Our target was a CARD domain-containing protein, and this sequence may represent just one domain of it: MRESFEKQKRLLHDRYGAFSMEDRRRILCYLRKKNILTYRQMERLKHELLRLESKRVQCELDGNEVQAEAVESKILKKKEQFLKVLAQNKK

The site lay on helices, where leucines, a valine and a few aromatic residues mingled with many charged side chains. We started from this nanobody: QVQLVESGGGLVQAGGSLRLSCAASGSAWVPWFWGWYRQAPGKQRELVAAIIIFQQWTYADSVKGRFTLSRDNAKNTVYLQMNSLKPEDTAVYYCNVENDSAYWGQGTQVTVSS

This is the structural model for those sequences.
């Protein structure tokens, strides 16, 4: 379970790296102009990821590994959502 | 593997400025998160400033207008320019990056005297 989860994180990272910084900026700029609802969802997702990253950090500092892993699972799902939108708008 | 090297901390008088640097190993990766946290004695570590997902920027409310985060892609380095420093900014500042995993720097002390 933990090793499968870490493998999923590595695969997600590789998919993320397939987008250049300029490609990703262009996609977000396009969404802001052509699909404001999706752009606003991406902004909300950004704020959620910030909150979850901060929570994960605090859980790790407190030694609460169970809660830290639960938060990491939520982070992974949010990152997958982000990549889905990017892939749908790659061109 | 990512290795982070922090520099630029020190002692400064209130109203002064410091610039923190965080250099990352590796040239071909693009992080989900790259930024700075800080931790004062007896307090929780808090986010200060970060570049998040595709060069979107964020700052803690307490530092907006005073701190500026920037990135030099050629040097694979982020900088935190800290102006108008207050005693309340005294803390250990930690660089943090998230790629396939979370990586932390060793921390650099910033002390602001009144």
């Amino acid at each position: 379970m933990r090793e499968s989860f870490e493998k999923q994180k590595r695969l997600l990272h590789d998919r993320y790296g397939a987008f250049s910084m300029e490609d990703r900026r262009r996609i977000l700029c396009y969404l802001r102009k052509k699909n404001i609802l999706t752009y606003r969802q991406m902004e909300r997702l950004k704020h959620e990821l910030l909150r979850l990253e901060s929570k994960r950090v605090q859980c790790e500092l407190d030694g609460n590994e169970v809660q830290a892993e639960a938060v990491e699972s939520k982070i992974l799902k949010k990152k997958e959502q982000f990549l889905k939108v990017l892939a749908q708008n790659k061109k | 593997q990512v290795q982070l090297v922090e520099s630029g901390g020190g002692l400064v008088q209130a109203g002064g400025s410091l610039r923190l640097s965080c250099a990352a190993s590796g040239s071909a990766w693009v992080p989900w998160f790259w930024g700075w946290y800080r931790q004062a004695p007896g307090k929780q570590r808090e986010l200060v400033a970060a570049i998040i997902i595709f060069q979107q920027w964020t700052y803690a409310d307490s530092v907006k207008g005073r701190f500026t985060l920037s990135r030099d892609n050629a040097k694979n380095t982020v900088y935190l320019q800290m102006n108008s420093l207050k005693p309340e900014d005294t803390a250990v500042y930690y660089c943090n990056v998230e790629n396939d995993s979370a990586y932390w720097g060793q921390g650099t002390q910033v002390t602001v005297s009144s």

The structures were predictions, and every effect on binding came from a model's assessment of the interface, with nothing measured. Residues were numbered sequentially along each chain, without an antibody numbering scheme. Each candidate was made from the working design, the best up to that point, and compared with it.

## Candidate 1: Trp32Ser

After Trp32Ser, in the binder's CDR1, the predicted interface was less stable. The tryptophan had rested among the target's Leu12, Tyr16, Lys79, Phe82 and Leu83, and with serine the model could not place the binder reliably. A small polar side chain presumably could not cover that largely hydrophobic patch, so we kept the tryptophan.

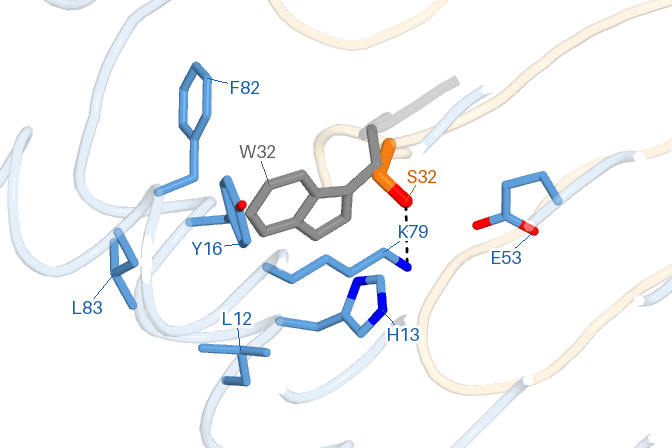
Trp32Ser near the target's Leu12, Tyr16, Lys79, Phe82 and Leu83, with the old side chain in gray, the new one in orange and target residues in blue. Here and below, any dashes link polar atoms that lie close in one sampled model; only those that persist from model to model count as bonds in the text.

## Candidate 2: Phe33Gln

Phe33Gln, next door in CDR1, was predicted to enhance affinity. The phenylalanine had leaned on the target's Leu50, whereas glutamine only grazed Leu50 and Glu53. The binder's Glu98 also lost its salt bridge to the target's Lys79, so the contacts did not readily explain the gain. Perhaps a flexible polar group sat more comfortably beside the charged Glu53. This became the working design.

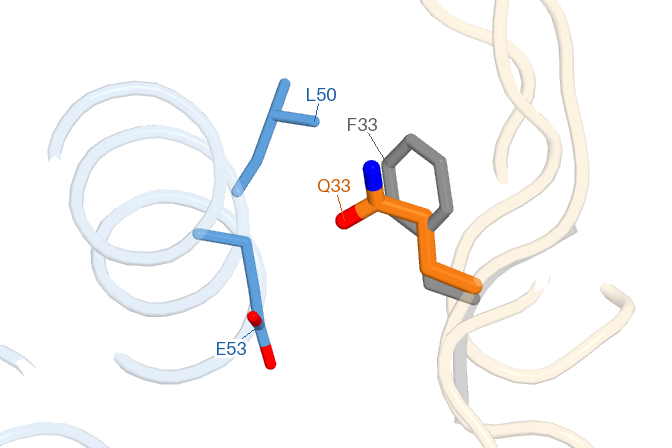
Phe33Gln beside the target's Leu50 and Glu53.

## Candidate 3: Ile52Asn and Asn99Leu

The model suggested that Ile52Asn in CDR2, together with Asn99Leu in CDR3, left affinity lower than before. Isoleucine had touched the target's Lys46 and Leu50, and asparagine retained only Leu50. At position 99, leucine still met the target's His13 but could not make asparagine's hydrogen bond to it. Either loss might have mattered, and we dropped the pair.

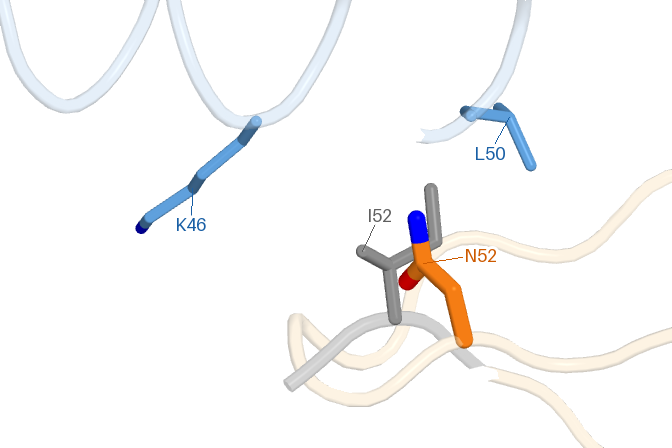
Ile52Asn with the target's Lys46 and Leu50.

## Candidate 4: Ile52Phe

With Ile52Phe alone, affinity was expected to decrease. The ring kept contact with the target's Lys46 but traded Leu50 for Leu49. Being hydrophobic was apparently not enough here, and isoleucine's compact, branched shape may have fitted Leu50 better. Ile52 stayed.

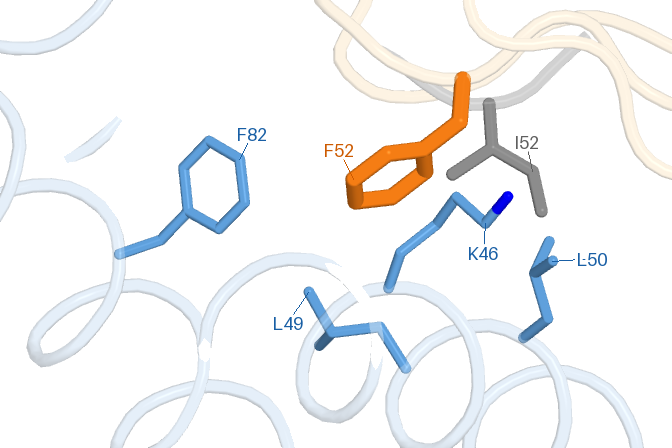
Ile52Phe among the target's Lys46, Leu49, Leu50 and Phe82.

## Candidate 5: Asp100Thr and Ser101Thr

Following Asp100Thr and Ser101Thr in CDR3, the modelled interface was far less stable. The aspartate had lain against the target's His13, while the serine had brushed Glu6 and Lys9. With both threonines, no dependable binding arrangement emerged. Removing a negative charge near basic residues could have hurt, as could crowding the loop with branched side chains. We took neither forward.

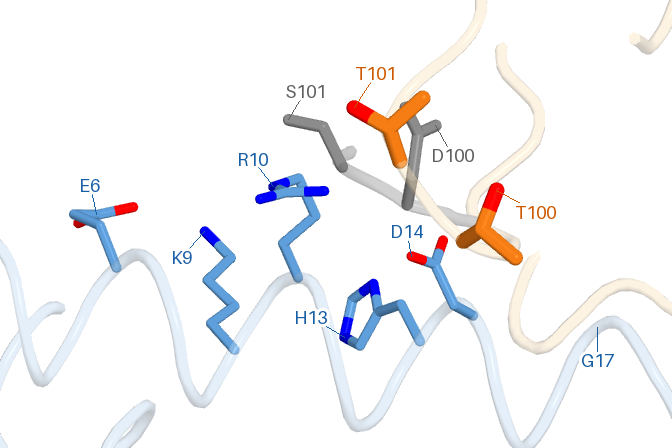
Asp100Thr and Ser101Thr near the target's Glu6, Lys9, Arg10 and His13.

## Candidate 6: Trp32Phe

Trp32Phe was classed by the model as affinity-lowering. Tryptophan in the working design touched the target's Tyr16, Lys79 and Leu83. With phenylalanine, the binder adopted a different orientation, and the ring met Met21, Arg24, Leu28, Lys46 and Phe82 instead. The larger indole seemed to help fix where the binder sat, and we retained it.

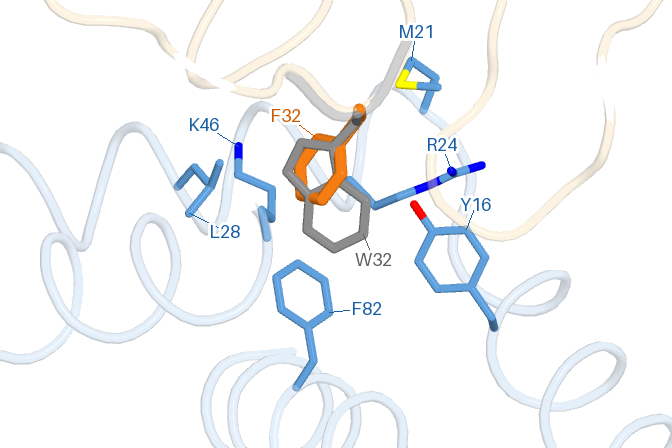
Trp32Phe with the target's Tyr16, Met21, Arg24, Leu28, Lys46 and Phe82, shown with the old binder laid onto the new pose.

## Candidate 7: Asp100Glu

The model indicated that Asp100Glu left affinity higher than before. Glutamate preserved the contact with the target's His13 and also reached Arg10, although the binder's Gln56 lost touch with the target's Lys46. An extra methylene may have carried the same negative charge closer to a basic surface, even though no salt bridge appeared. Glu100 joined the working design.

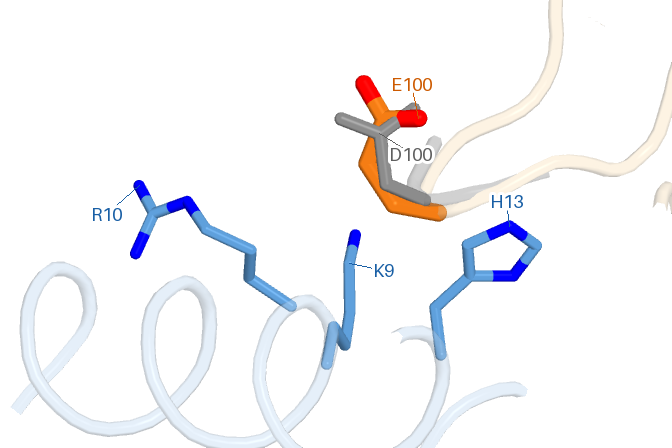
Asp100Glu facing the target's Lys9, Arg10 and His13.

## Candidate 8: Ile53Leu

With Ile53Leu in CDR2, predicted affinity stayed about where it was. Both side chains lay against the target's Lys46 and Phe82. Elsewhere, the binder's Ile52 and Gln56 gained contact with Lys46, while its Tyr37 lost a hydrogen bond to the target's Ser54. The spot seemed to accept either branching pattern in a hydrophobic residue of this size, and we stayed with isoleucine.

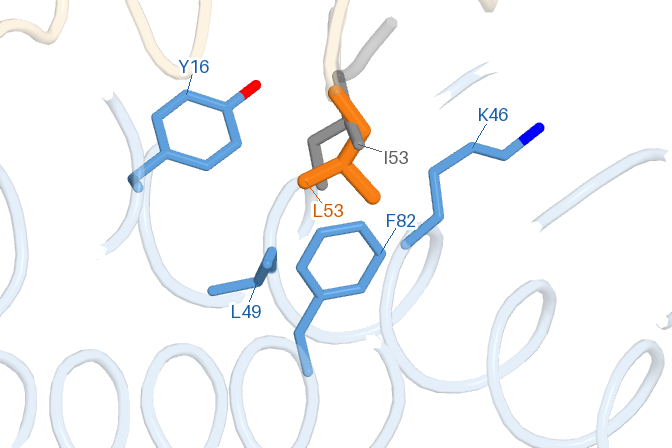
Ile53Leu near the target's Tyr16, Lys46, Leu49 and Phe82.

## Candidate 9: Glu100Phe

After Glu100Phe, the computed interface was much less stable. Glutamate had reached the target's Arg10 and His13, but with phenylalanine the binder's placement became uncertain. A bulky, uncharged ring was probably a poor partner for this basic stretch. That agreed with the threonine pair, which had also removed the acid, and we kept Glu100.

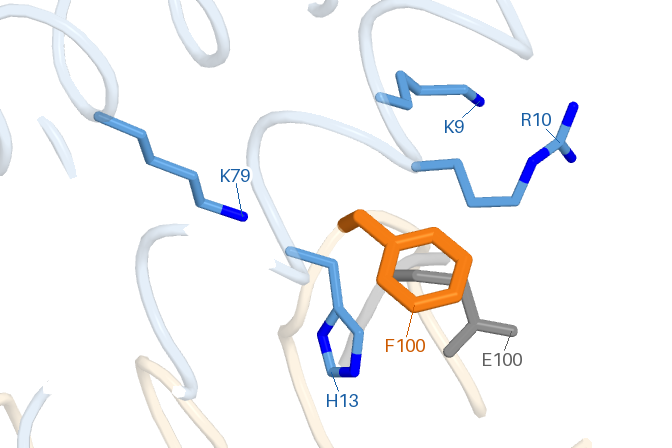
Glu100Phe near the target's Lys9, Arg10, His13 and Lys79.

## Candidate 10: Gln33Tyr

Gln33Tyr was predicted to preserve affinity, more or less. Where glutamine had skimmed the target's Leu50 and Glu53, tyrosine pressed against both, reached Val57 and hydrogen-bonded to Ser54. However, the binder shifted: its Trp32 left the target's Leu83, its Val30 left Tyr16, and its Tyr37 lost the hydrogen bond to Ser54. Gains and losses may have cancelled, and Gln33 remained.

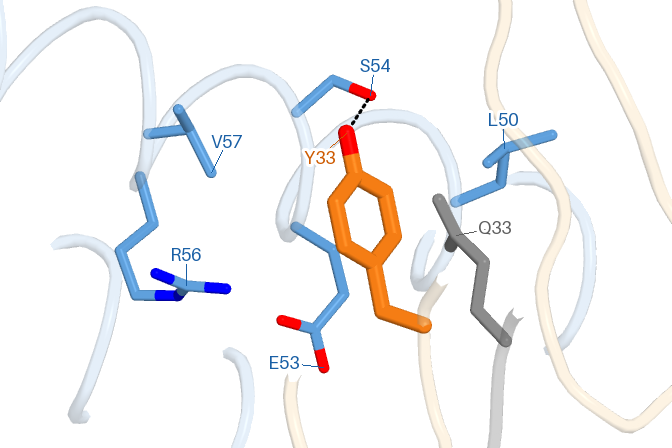
Gln33Tyr alongside the target's Leu50, Glu53, Ser54 and Val57.

## Candidate 11: Glu98His and Asn99Ser

According to the model, Glu98His with Asn99Ser in CDR3 left affinity far lower than before. Glu98 had formed a salt bridge with the target's Arg56, despite sitting near the like-charged Glu53. Histidine hydrogen-bonded to both but gave up the charge pairing. Serine lost asparagine's hydrogen bond to the target's His13, and only lightly touched His13 and Lys79. Losing the salt bridge was a plausible cause, though the substitutions could not be separated. We set this candidate aside.

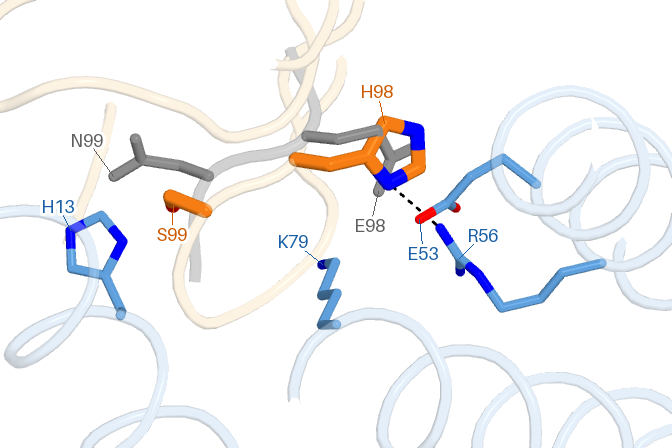
Glu98His and Asn99Ser with the target's His13, Glu53, Arg56 and Lys79.

## Candidate 12: Phe54Asp and Asn99Ser

With Phe54Asp in CDR2 and Asn99Ser in CDR3, affinity was expected to increase. The phenylalanine had contacted the target's Arg24, Leu28, Phe82 and Leu86. Aspartate instead touched Met21 and formed a salt bridge with Arg24, and this time Ser99 hydrogen-bonded to the target's His13.

Pairing with the arginine may have been worth more than the ring's hydrophobic contacts, but neither substitution was tested alone. The result also made Glu98His the likelier source of the preceding loss. Both Asp54 and Ser99 entered the working design.

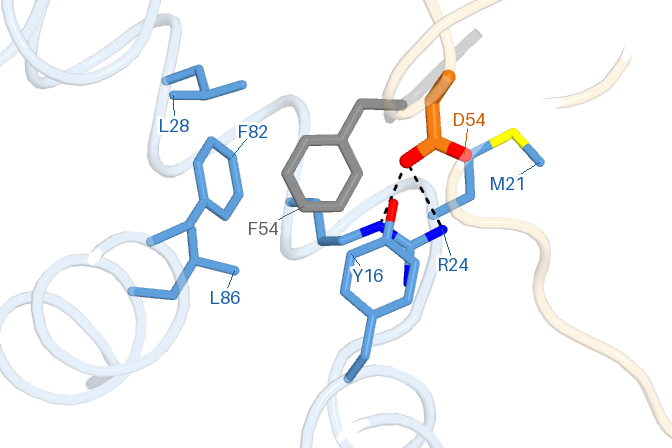
Phe54Asp near the target's Met21, Arg24, Leu28, Phe82 and Leu86.

## Candidate 13: Ile53Ser

The predicted interface after Ile53Ser was far less stable. Serine gained a hydrogen bond to the target's Tyr16 but abandoned isoleucine's contacts with Lys46 and Phe82. Since leucine had been tolerated, this position probably needed nonpolar bulk against the lysine's carbon chain and the aromatic ring. We kept Ile53.

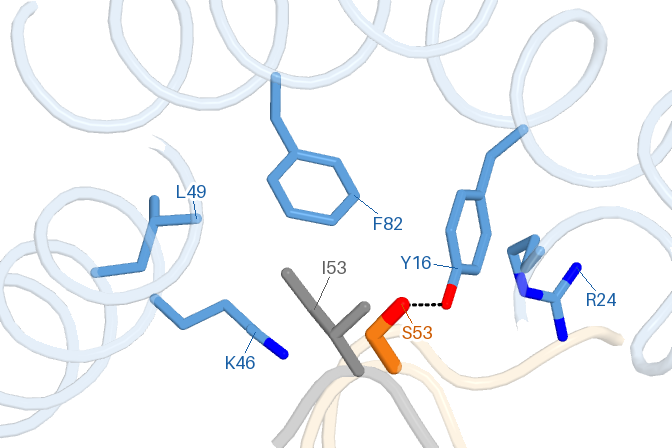
Ile53Ser among the target's Tyr16, Lys46, Leu49 and Phe82.

## Candidate 14: Ala102Glu

Ala102Glu in CDR3 came out of the model as affinity-enhancing. Alanine had scarcely reached the target's Arg56, whereas glutamate formed a salt bridge with it. The binder's Glu98 also gained salt bridges to the target's Lys9 and Lys79. Those attractions apparently outweighed having the target's Glu60 close to the new negative charge, and we carried Glu102 forward.

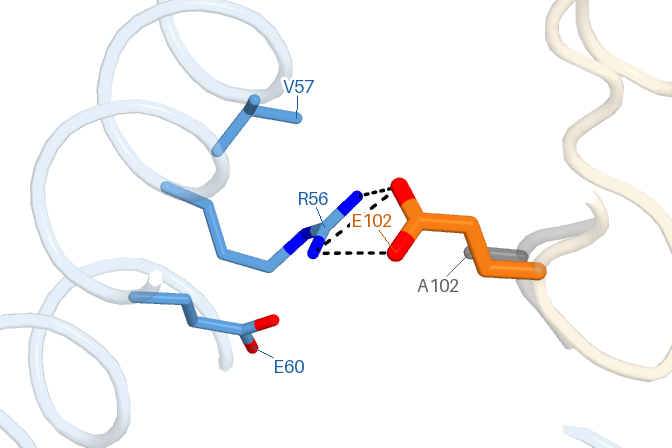
Ala102Glu beside the target's Arg56, Val57 and Glu60.

## Candidate 15: Gln33Tyr

The model suggested that Gln33Tyr, made in the updated working design, left affinity lower than before. Glutamine now rested against the target's Leu50 and Glu53. Tyrosine kept both contacts and added a hydrogen bond to Ser54. Yet the binder's Val30 lost its backbone hydrogen bond to the target's His13, and the framework's Tyr37 and Gln44 lost contact with the target's Ser54 and Gln58, respectively. A substitution that had been neutral earlier may have disturbed more in this setting, so Gln33 stayed.

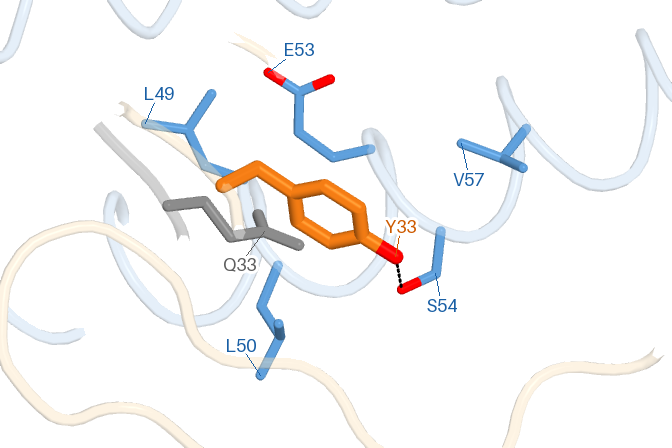
Gln33Tyr with the target's Leu50, Glu53, Ser54 and Val57.

## Candidate 16: Trp32Asp

With Trp32Asp, affinity was expected to fall sharply. Aspartate hydrogen-bonded to the target's His13 and made a salt bridge with Lys79, but surrendered tryptophan's contacts with Leu12, Tyr16 and Leu83. The binder shifted, losing backbone hydrogen bonds from its Val30 to the target's His13 and from its Ile53 to Lys46. A charge pair apparently could not replace the broad indole surface, and Trp32 remained.

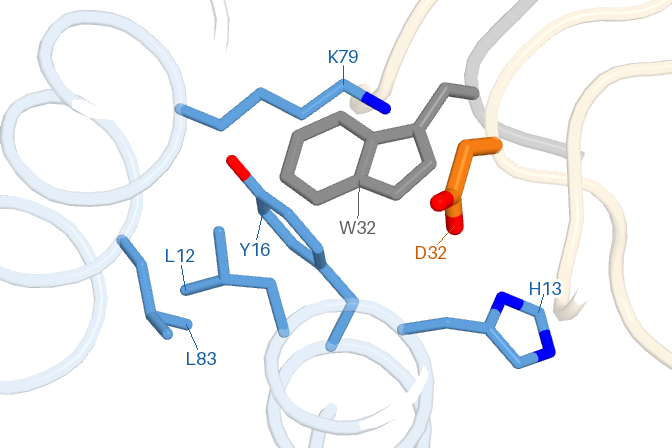
Trp32Asp among the target's Leu12, His13, Tyr16, Lys79 and Leu83.

## The final design and the target's preferences

The best design overall was candidate 14, carrying Phe33Gln, Phe54Asp, Asn99Ser, Asp100Glu and Ala102Glu. Its interface was confidently modelled, and its predicted binding was far better than at the start.

Its sequence was: QVQLVESGGGLVQAGGSLRLSCAASGSAWVPWQWGWYRQAPGKQRELVAAIIIDQQWTYADSVKGRFTLSRDNAKNTVYLQMNSLKPEDTAVYYCNVESESEYWGQGTQVTVSS

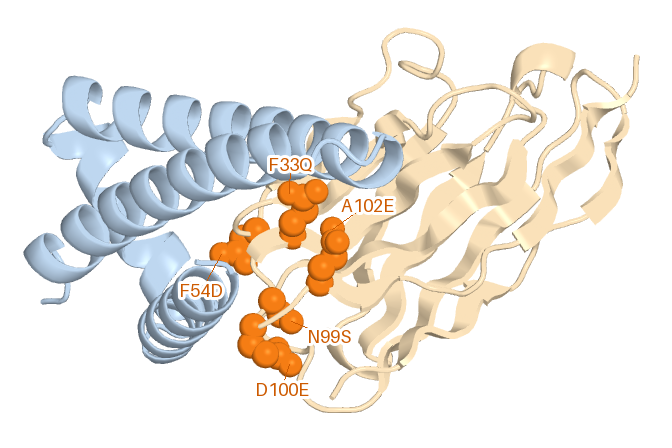
The whole final complex, with the target in pale blue, the binder in pale orange and side chains that differ from the start as orange spheres.

So what did this target want? The predictions favored hydrophobic anchors of the appropriate shape: tryptophan at binder position 32 against the target's Leu12, Tyr16 and Leu83, isoleucine at 52 against Lys46 and Leu50, and isoleucine or leucine at 53 against Lys46 and Phe82. The framework's Tyr37, Arg45 and Trp104 also covered the target's Val57 and Leu61, though we never varied them.

Around those anchors, the predictions favored acids facing basic residues. The clearest cases were the binder's Glu100, near the target's Arg10 and His13, and Glu102, paired with Arg56, although the Arg10 contact did not persist in the final model. Support for Asp54 opposite the target's Arg24, and for Glu98 among Lys9, Arg56 and Lys79, came only from paired substitutions. The same held for a small hydrogen-bonding residue at 99. At 33, the model preferred glutamine, which neither aromatic residue surpassed.

The predictions argued against shrinking Trp32, placing a ring at 52 or 100, and stripping the acids from CDR3. They also warned against trading a hydrophobic anchor for a polar contact: at positions 32 and 53, new hydrogen bonds came with large predicted losses.